# Swapping side chains on a nanobody against a Helicobacter ferritin-like protein

The target is a ferritin-like domain-containing protein from Helicobacter, and the binder is a nanobody. Structures and outcomes here are computed predictions, not measurements.

Target sequence: MNLFEWLETILQTSDIPTRFGLFEQGYQDFKHQPLAHTAQWQITPIQEPIYANICKILHPTKISRDKQLKSDQSMARFLHSIAHIEYSAFDLALDASYRFRHLPRTYYEHWLEVANEEKRHFTLLNQHLEALGYTYGDFPVHTHLFDAMKHTPLFADRMAVVHRGLEAGGLDANPFVCQKVLSSLHPLSPKILETLHIILNDEISHVQKGDIWWKYSNDSRSFVEILRQHHYPPPKILNQEARLRCGFSQEELEALQNFHKESIC

Starting binder: QVQLQESGGGLVQPGGSLRLSCAASGSISSLRFMGWYRQPPGKQREWVATILSLGTAYYADSVKGRFAISRDNAKNTVYLQMNDLKPEDTAVYYCNALKDARESWGQGTQVTVSS

Here is the predicted structure of the unmutated complex.
């Protein structure tokens, strides 16, 4: 198989069942075959998020967020926002495999494994949406992850900002997301929490991969310097235990905390 | 800029065979993937098969083993050989193709599987 032709096909296909079917079949081929030489496959620029044909896109400040998840609709809106992040992350993993060339086979193995896990996360969340009488596309979405991809065309920036930084934000948020679901007392909360636990466990390894490949780049900038250069705000709350497991140093955690203190002064 | 013309649809009995063709014309240099979708009566369009420019083929589970997609790059034509046809294969079949990050679609051809 030509790895980059296959990745381009998925990235340029809008229909979700088609994208997942193409991924599942080609991923099995990749796992059981040597990486074919593909050096001359030209990159096609991506101008718009693939989900633009499915979802209404709004600015993040215009997207409704429920304080409580008591009703089926409020729970569905909440789950939809998480499903959208997992679907976006599927694309980001595929794009990282497609855009960056001349890397070890392990690089492609890592990002295709991430894509497979994000596909599973999205599928589980969409099944919960369907149990509530909704489906992916029923609520408006933002393009934050797509925009982060477009604004980080260089390998080191992409690995630091998106795959290490934004991914680690999910680790910070997880306890609050879980508590919000638990306190809702919704009948589906136990199954939803089970899914969130699967997502958390997998997300640790996703951030570790971002850390590995950022360090592979041998970029001389600190993590905080890269965040400042790309105008990303410091995290408000750090999941320090999870971040240490992902390859953050104690010194980096202190630098992030100092960055946060500066932002509120 | 890519124009797609399907042909080969018709009425066929259960267990029968049909071969669909889709010819691409217009601005067709360097076409990427080509494929087939279908829209059964009263249902949403669903994926059938995709063939990449280098010949790798992928199939929806519902048609795997019964349908074969092939491609003639010199003629810029994709084919769908449909064997062991069933009443649930009744649909309008649409050809698609990718060029310059843009999917193009044909007008569709009706396939009816009925006694």
């Amino acid at each position: 198989m030509n790895l980059f032709e296959w990745l381009e096909t998925i990235l340029q296909t809008s229909d979700i069942p088609t994208r997942f079917g193409l991924f599942e079949q080609g991923y099995q081929d990749f796992k059981h075959q040597p990486l074919a030489h593909t050096a001359q496959w030209q990159i096609t620029p991506i101008q718009e998020p693939i989900y633009a044909n499915i979802c209404k896109i709004l600015h993040p400040t215009k997207i409704s967020r429920d304080k409580q998840l008591k009703s089926d609709q409020s729970m569905a809106r909440f789950l939809h926002s998480i499903a959208h992040i997992e679907y976006s992350a599927f694309d980001l993993a595929l794009d990282a495999s497609y855009r960056f060339r001349h890397l070890p086979r392990t690089y492609y193995e890592h990002w295709l494994e991430v894509a497979n896990e994000e596909k599973r996360h999205f599928t589980l969340l969409n099944q919960h949406l369907e149990a509530l009488g909704y489906t992916y596309g029923d609520f408006p979405v933002h393009t934050h992850l797509f925009d982060a991809m477009k604004h980080t065309p260089l390998f080191a920036d992409r690995m630091a900002v998106v795959h290490r930084g934004l991914e680690a934000g999910g680790l910070d948020a997880n306890p609050f997301v879980c508590q919000k679901v638990l306190s809702s007392l919704h009948p589906l909360s136990p199954k939803i929490l089970e899914t969130l636990h699967i997502i958390l466990n997998d997300e640790i390894s996703h951030v570790q991969k971002g850390d590995i490949w950022w360090k592979y780049s041998n970029d001389s900038r600190s993590f905080v310097e890269i965040l400042r250069q790309h105008h990303y705000p410091p995290p408000k709350i750090l999941n320090q235990e999870a971040r240490l497991r992902c390859g953050f140093s104690q010194e980096e955690l202190e630098a992030l905390q100092n960055f946060h203190k500066e932002s509120i002064c | 800029q890519v124009q797609l013309q399907e042909s080969g649809g018709g009425l066929v009995q259960p267990g029968g065979s049909l071969r669909l063709s889709c010819a691409a014309s217009g601005s067709i240099s360097s076409l990427r993937f080509m494929g087939w979708y279908r829209q059964p009566p009263g249902k949403q369009r669903e994926w059938v098969a995709t063939i990449l420019s280098l010949g790798t083929a992928y199939y929806a589970d519902s048609v795997k083993g019964r349908f074969a997609i092939s491609r003639d790059n010199a003629k810029n034509t994709v084919y769908l050989q449909m064997n062991d046809l069933k009443p649930e294969d009744t649909a309008v079949y649409y050809c698609n193709a990718l060029k310059d990050a843009r999917e193009s679609w044909g007008q569709g051809t009706q396939v009816t599987v009925s006694s």

The site covers the target's first helices, from E5 to D29, and nearby loop residues such as S14 and W41. Numbering is sequential along each chain, not by an antibody scheme. Each candidate is made from, and compared with, the best design so far, and all swaps are in the binder.

## A101Q

Q: Does A101Q weaken the interaction with the target?

A: No, the predicted interaction tightens, and the swap is kept. In CDR3, alanine only grazes target Q12, T44 and P45. The longer, polar glutamine rests against Q12 and T44 and hydrogen-bonds to the P45 backbone, so added reach probably helps.

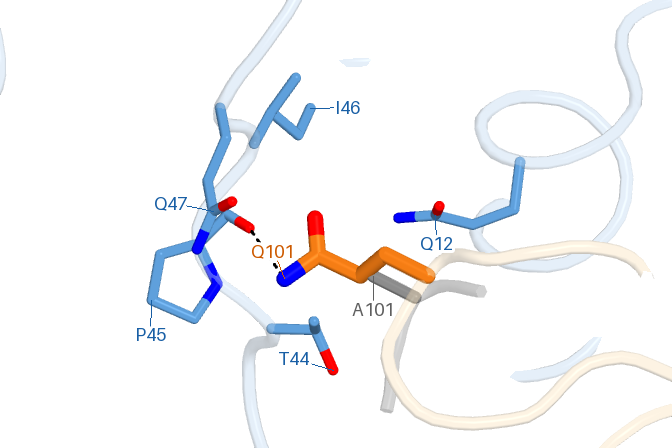
A101Q near target Q12, T44 and P45, with the old side chain gray, the new one orange and target residues blue. Dashes in these pictures mark polar contacts in a single prediction; some don't hold up in repeat predictions, and the text doesn't count them.

## E103D

Q: How does E103D affect recognition of the target?

A: Predicted recognition suffers, so E103 stays. This CDR3 glutamate hydrogen-bonds to target S14, including its backbone, while the shorter aspartate hardly reaches it. Binder Q101 also loses target T44 and P45. These losses seem to outweigh new contacts with target E8 and G26.

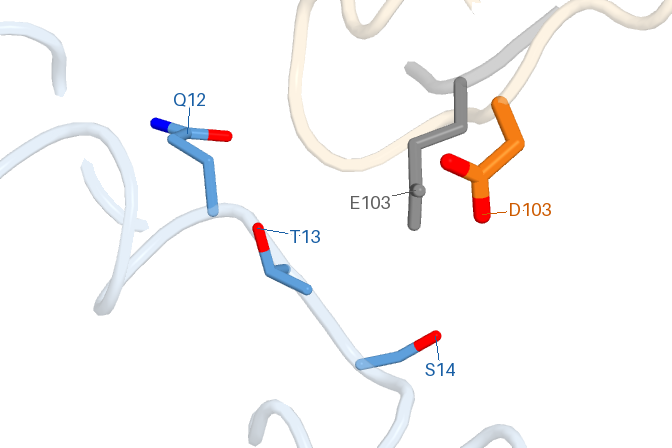
E103D near target Q12, T13 and S14.

## T50M/L52H/S53T

Q: Does T50M/L52H/S53T reduce affinity?

A: Yes, predicted affinity falls sharply, and the candidate is dropped. In CDR2, T50 lies against target L22, L52 against E5 and T9, and S53 hydrogen-bonds to E5. Afterwards the binder cannot be placed reliably. Bulkier side chains may crowd this surface, but no single swap can be blamed.

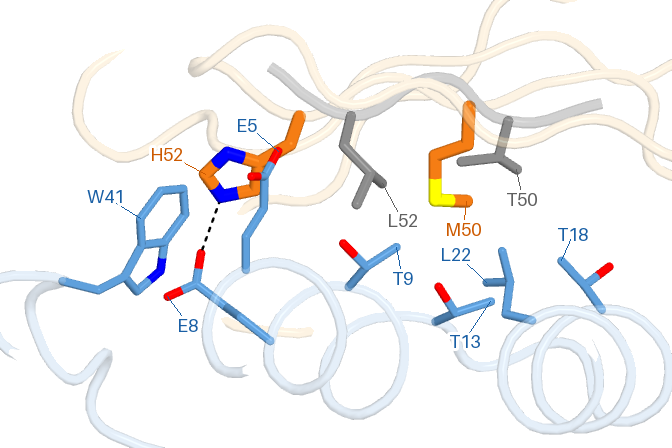
L52H and T50M near target E5, T9 and L22.

## S53Q/L98D

Q: Does S53Q/L98D weaken the interaction?

A: Yes, the modelled interaction is far weaker, and neither swap is kept. Binder S53 bonds to target E5, and L98 in CDR3 leans on Q12, but the candidate has no dependable binding position. Glutamine may be too long, or aspartate unwelcome on an acidic face.

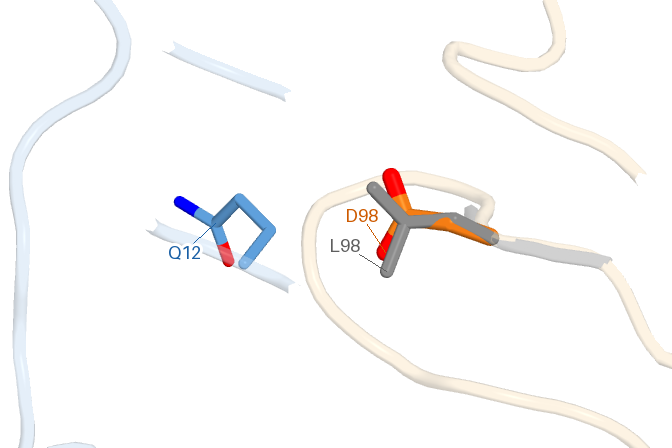
L98D near target Q12, with the candidate laid onto the earlier design's pose.

## L31F/R32L

Q: What does L31F/R32L do to recognition?

A: Predicted recognition improves, and both CDR1 swaps carry forward. Binder R32 forms a salt bridge with target E8 and touches W41, whereas leucine nestles against E8, T9, Q12 and W41. Broader nonpolar contact may be worth more than an exposed charge pair, even though binder E103 loses its bond to the target's S14 backbone. Position 31 makes no lasting contact either way, but its contribution is not isolated.

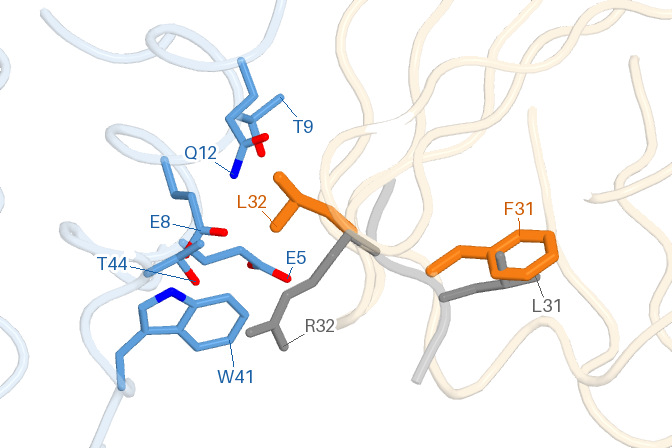
R32L and L31F near target E8, T9, Q12 and W41.

## S53G/Q101S/R102K

Q: Does S53G/Q101S/R102K reduce affinity?

A: Yes, predicted affinity drops, and the swaps are discarded. Glycine keeps the backbone bond to target E5 but lacks serine's hydroxyl. S101 hydrogen-bonds to target Q12 but gives up T44 and P45. Position 102, in CDR3, has no stable contact before or after, so the other swaps are likelier causes.

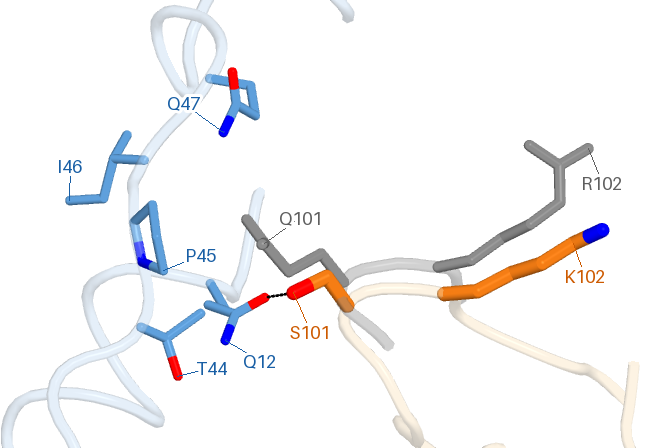
Q101S and R102K near target Q12, T44 and P45.

## F33H/L54R/T56V

Q: Does F33H/L54R/T56V weaken the interaction?

A: Yes, the predicted interaction weakens greatly, and the candidate is set aside. In CDR1, H33 keeps phenylalanine's contact with target T9 and adds a hydrogen bond to T13. In CDR2, R54 retains target E5 and W41 but loses N2, and V56 loses a faint touch on M1. Binder L52 and Y58 also lose target W6 and G26, respectively. CDR2 may sit less snugly, though the contacts hardly explain so large a drop.

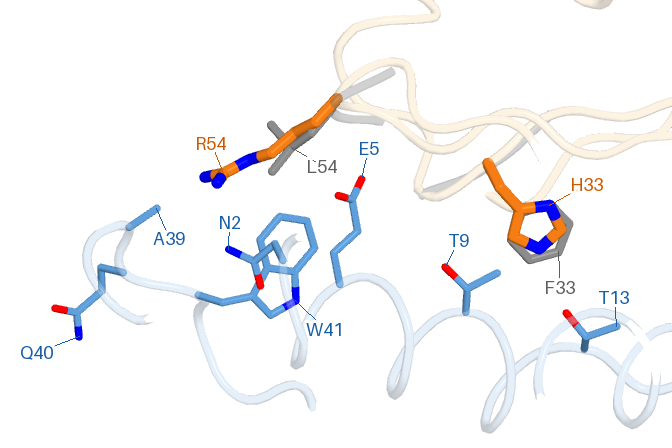
L54R and F33H near target N2, E5, T9, T13 and W41.

## L32H/Y59L

Q: How does recognition respond to L32H/Y59L?

A: Predicted recognition suffers badly, so neither swap stays. The more polar histidine holds none of leucine's contacts with target E8, T9, Q12 and W41. Position 59, in CDR2, keeps its backbone bond to target Q25, which makes position 32 the likelier cause.

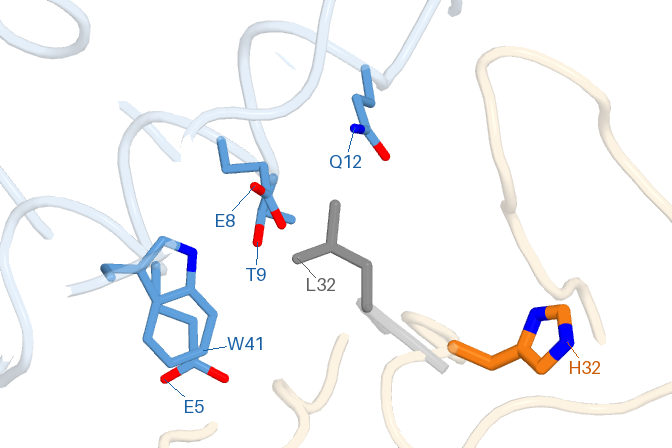
L32H near target E8, T9, Q12 and W41.

## Y58W

Q: Does Y58W reduce affinity?

A: Yes, computed affinity falls steeply, and tyrosine stays. In CDR2, Y58 lies against target W6, L22, Q25 and G26. With tryptophan, no convincing docking emerges. The larger ring system probably fits this spot poorly.

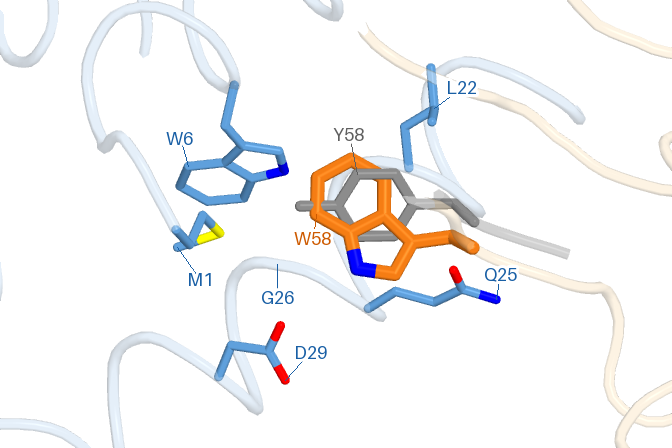
Y58W near target W6, L22, Q25 and G26.

## F33Y/L52A/T56Q

Q: Does F33Y/L52A/T56Q weaken the interaction?

A: Yes, it is predicted to be much weaker, and the candidate is dropped. Beforehand, binder F33 touches target T9, L52 covers E5, W6 and T9, and T56 brushes M1. Afterwards the binder's placement is uncertain. Losing leucine's nonpolar bulk is a plausible cause, though the other swaps may contribute.

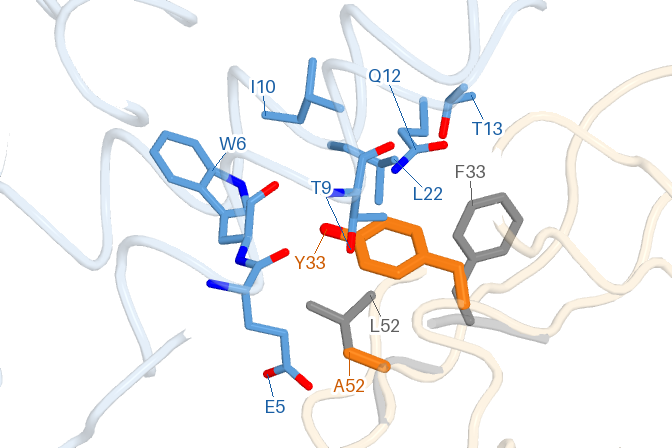
F33Y and L52A near target E5, W6 and T9, with the candidate laid onto the earlier design's pose.

## T50E/L54I/Y58K

Q: What is the effect of T50E/L54I/Y58K on recognition?

A: Modelled recognition is far poorer, and nothing is kept. With no trustworthy complex, new contacts are unknown. The swaps put charges where binder T50 and Y58 meet the hydrophobic target L22, which is probably costly. Isoleucine also changes the shape that L54 presents to target N2, E5 and W41.

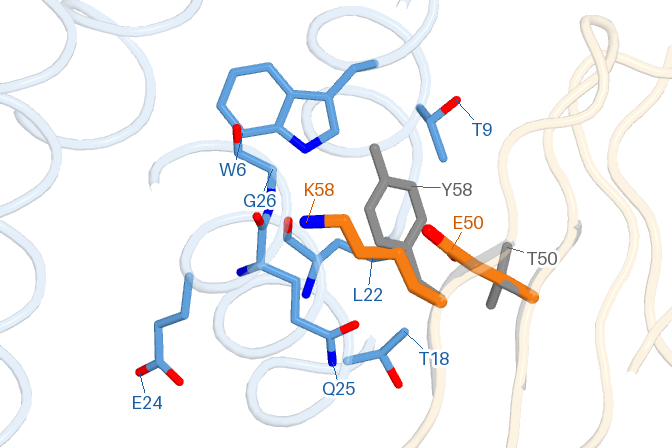
Y58K and T50E near target W6, L22 and Q25, with the candidate laid onto the earlier design's pose.

## Q101S

Q: Does Q101S alone reduce affinity?

A: Yes, predicted affinity declines, so Q101 stays. Serine hydrogen-bonds to target Q12 but no longer reaches T44 or the P45 backbone. In this setting, the new bond apparently does not make up the loss.

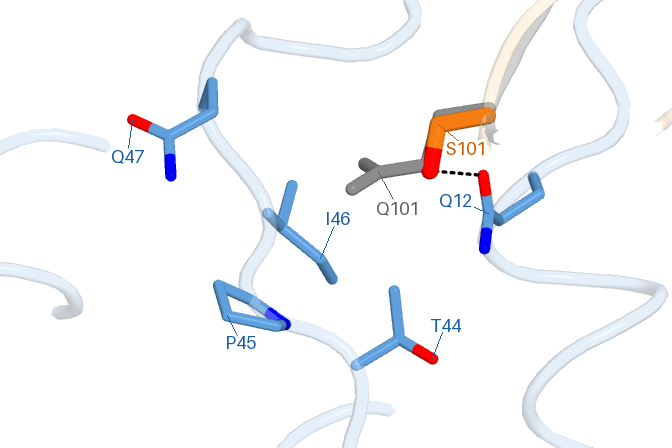
Q101S near target Q12, T44 and P45.

## S53G/Q101S

Q: Does S53G/Q101S weaken the interaction?

A: Yes, the predicted interaction weakens, and the pair is discarded. G53 again keeps only its backbone bond to target E5, and S101 bonds to Q12 while losing T44 and P45. Since Q101S is unfavorable alone, glycine's own cost is unclear.

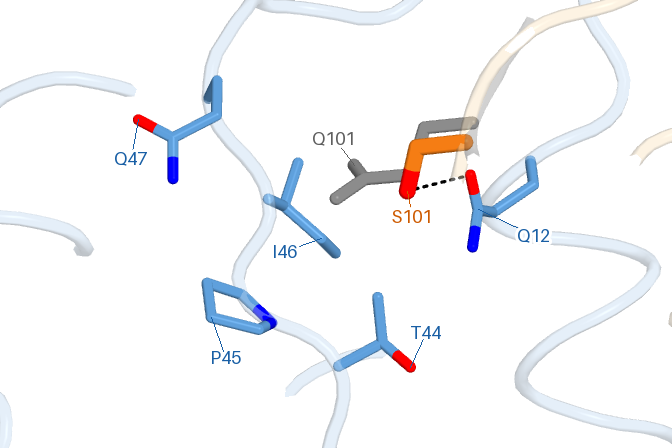
Q101S near target Q12, T44 and P45.

## F33A/Q101S/E103D

Q: How does F33A/Q101S/E103D change recognition?

A: Predicted recognition improves, and this becomes the best design so far. A33 only skims target T9, where phenylalanine made firm contact. S101 loses target T44 and P45 but now rests against Q12, and both it and binder D100 make backbone hydrogen bonds with that residue. E103 was by now only brushing target S14, so shortening it probably costs little.

Q101S and E103D were each unfavorable alone. Removing the ring at 33 may let CDR3 settle closer to target Q12, but F33A is never tested separately, so the gain belongs to the combination.

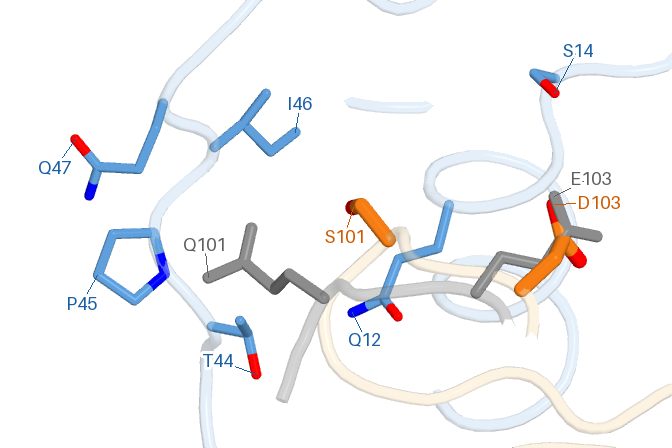
Q101S and E103D near target Q12, S14, T44 and P45.

## Y58E/Y59V/S101D

Q: Does Y58E/Y59V/S101D reduce affinity?

A: Yes, expected affinity drops heavily, and the candidate is rejected. Binder Y58 covers target W6, L22 and Q25, Y59 bonds to Q25 through its backbone, and S101 engages Q12. After the swaps, no reliable arrangement is found. Losing the ring and adding negative charge to face an acidic site could both hurt.

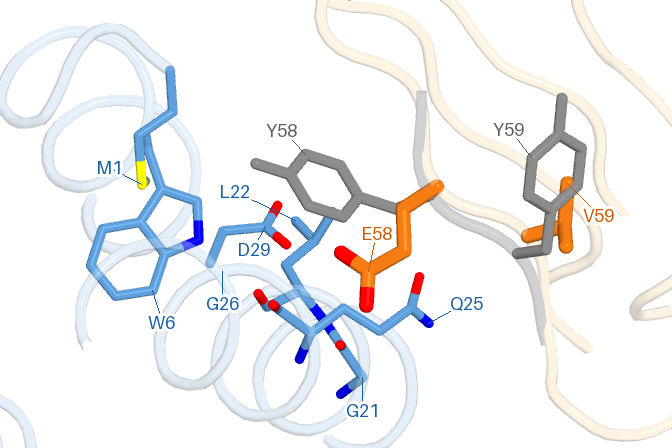
Y58E and Y59V near target W6, L22 and Q25, with the candidate laid onto the earlier design's pose.

## Y58I

Q: Does Y58I weaken the interaction?

A: Yes, the modelled interaction is far weaker, and Y58 stays. Tyrosine spans target W6, L22 and Q25, while isoleucine leaves the binder without a credible placement. As tryptophan also fares badly, tyrosine's particular shape, and perhaps its hydroxyl, seems to matter beyond hydrophobicity.

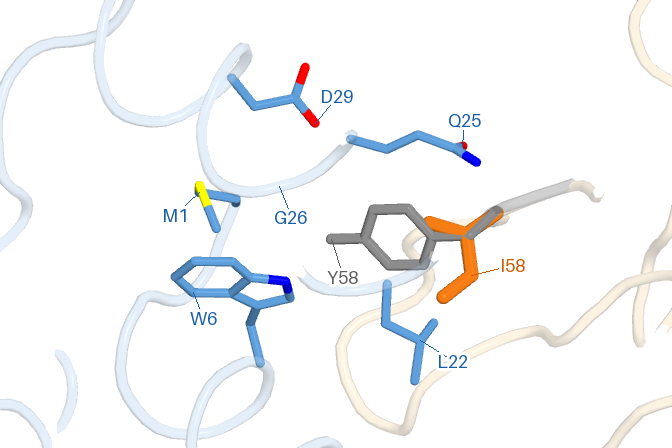
Y58I near target W6, L22 and Q25, with the candidate laid onto the earlier design's pose.

## What this target wants from a binder

The best design overall carries L31F/R32L/F33A/A101S/E103D. It is predicted to bind far better than the start, with a confidently modelled interface.

Final binder: QVQLQESGGGLVQPGGSLRLSCAASGSISSFLAMGWYRQPPGKQREWVATILSLGTAYYADSVKGRFAISRDNAKNTVYLQMNDLKPEDTAVYYCNALKDSRDSWGQGTQVTVSS

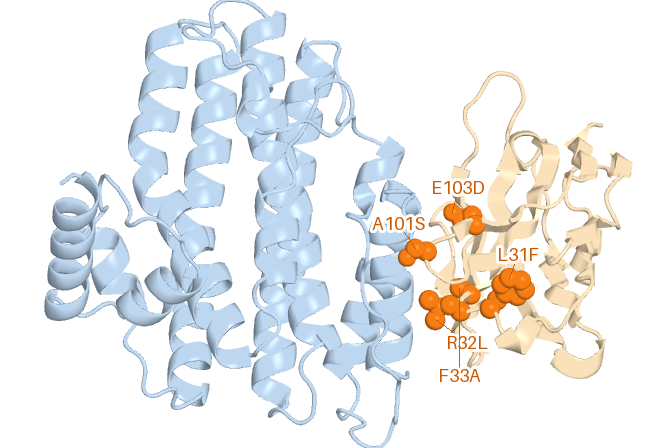
The final complex, with the target pale blue, the binder pale orange and side chains that differ from the start as orange spheres.

The predictions favor keeping CDR2 intact. Binder Y58 has the clearest support, lying across target W6, L22 and Q25. Compact T50 meets target L22, nonpolar L52 and L54 flank E5, and small, polar S53 hydrogen-bonds to it, though these positions are only tested in combinations. Framework Y37 and W47, never swapped, meet target T18.

They also favor leucine at binder position 32, against target E8, T9 and Q12, and a CDR3 that holds Q12 through L98 and the backbone of D100 and S101. Position 101 depends on context: glutamine is preferred alongside F33 and E103, while serine does well with A33 and D103.

The predictions argue against replacing Y58, placing charges beside target L22, resizing L52 or putting histidine at 32. They also caution against judging a swap by a new hydrogen bond alone.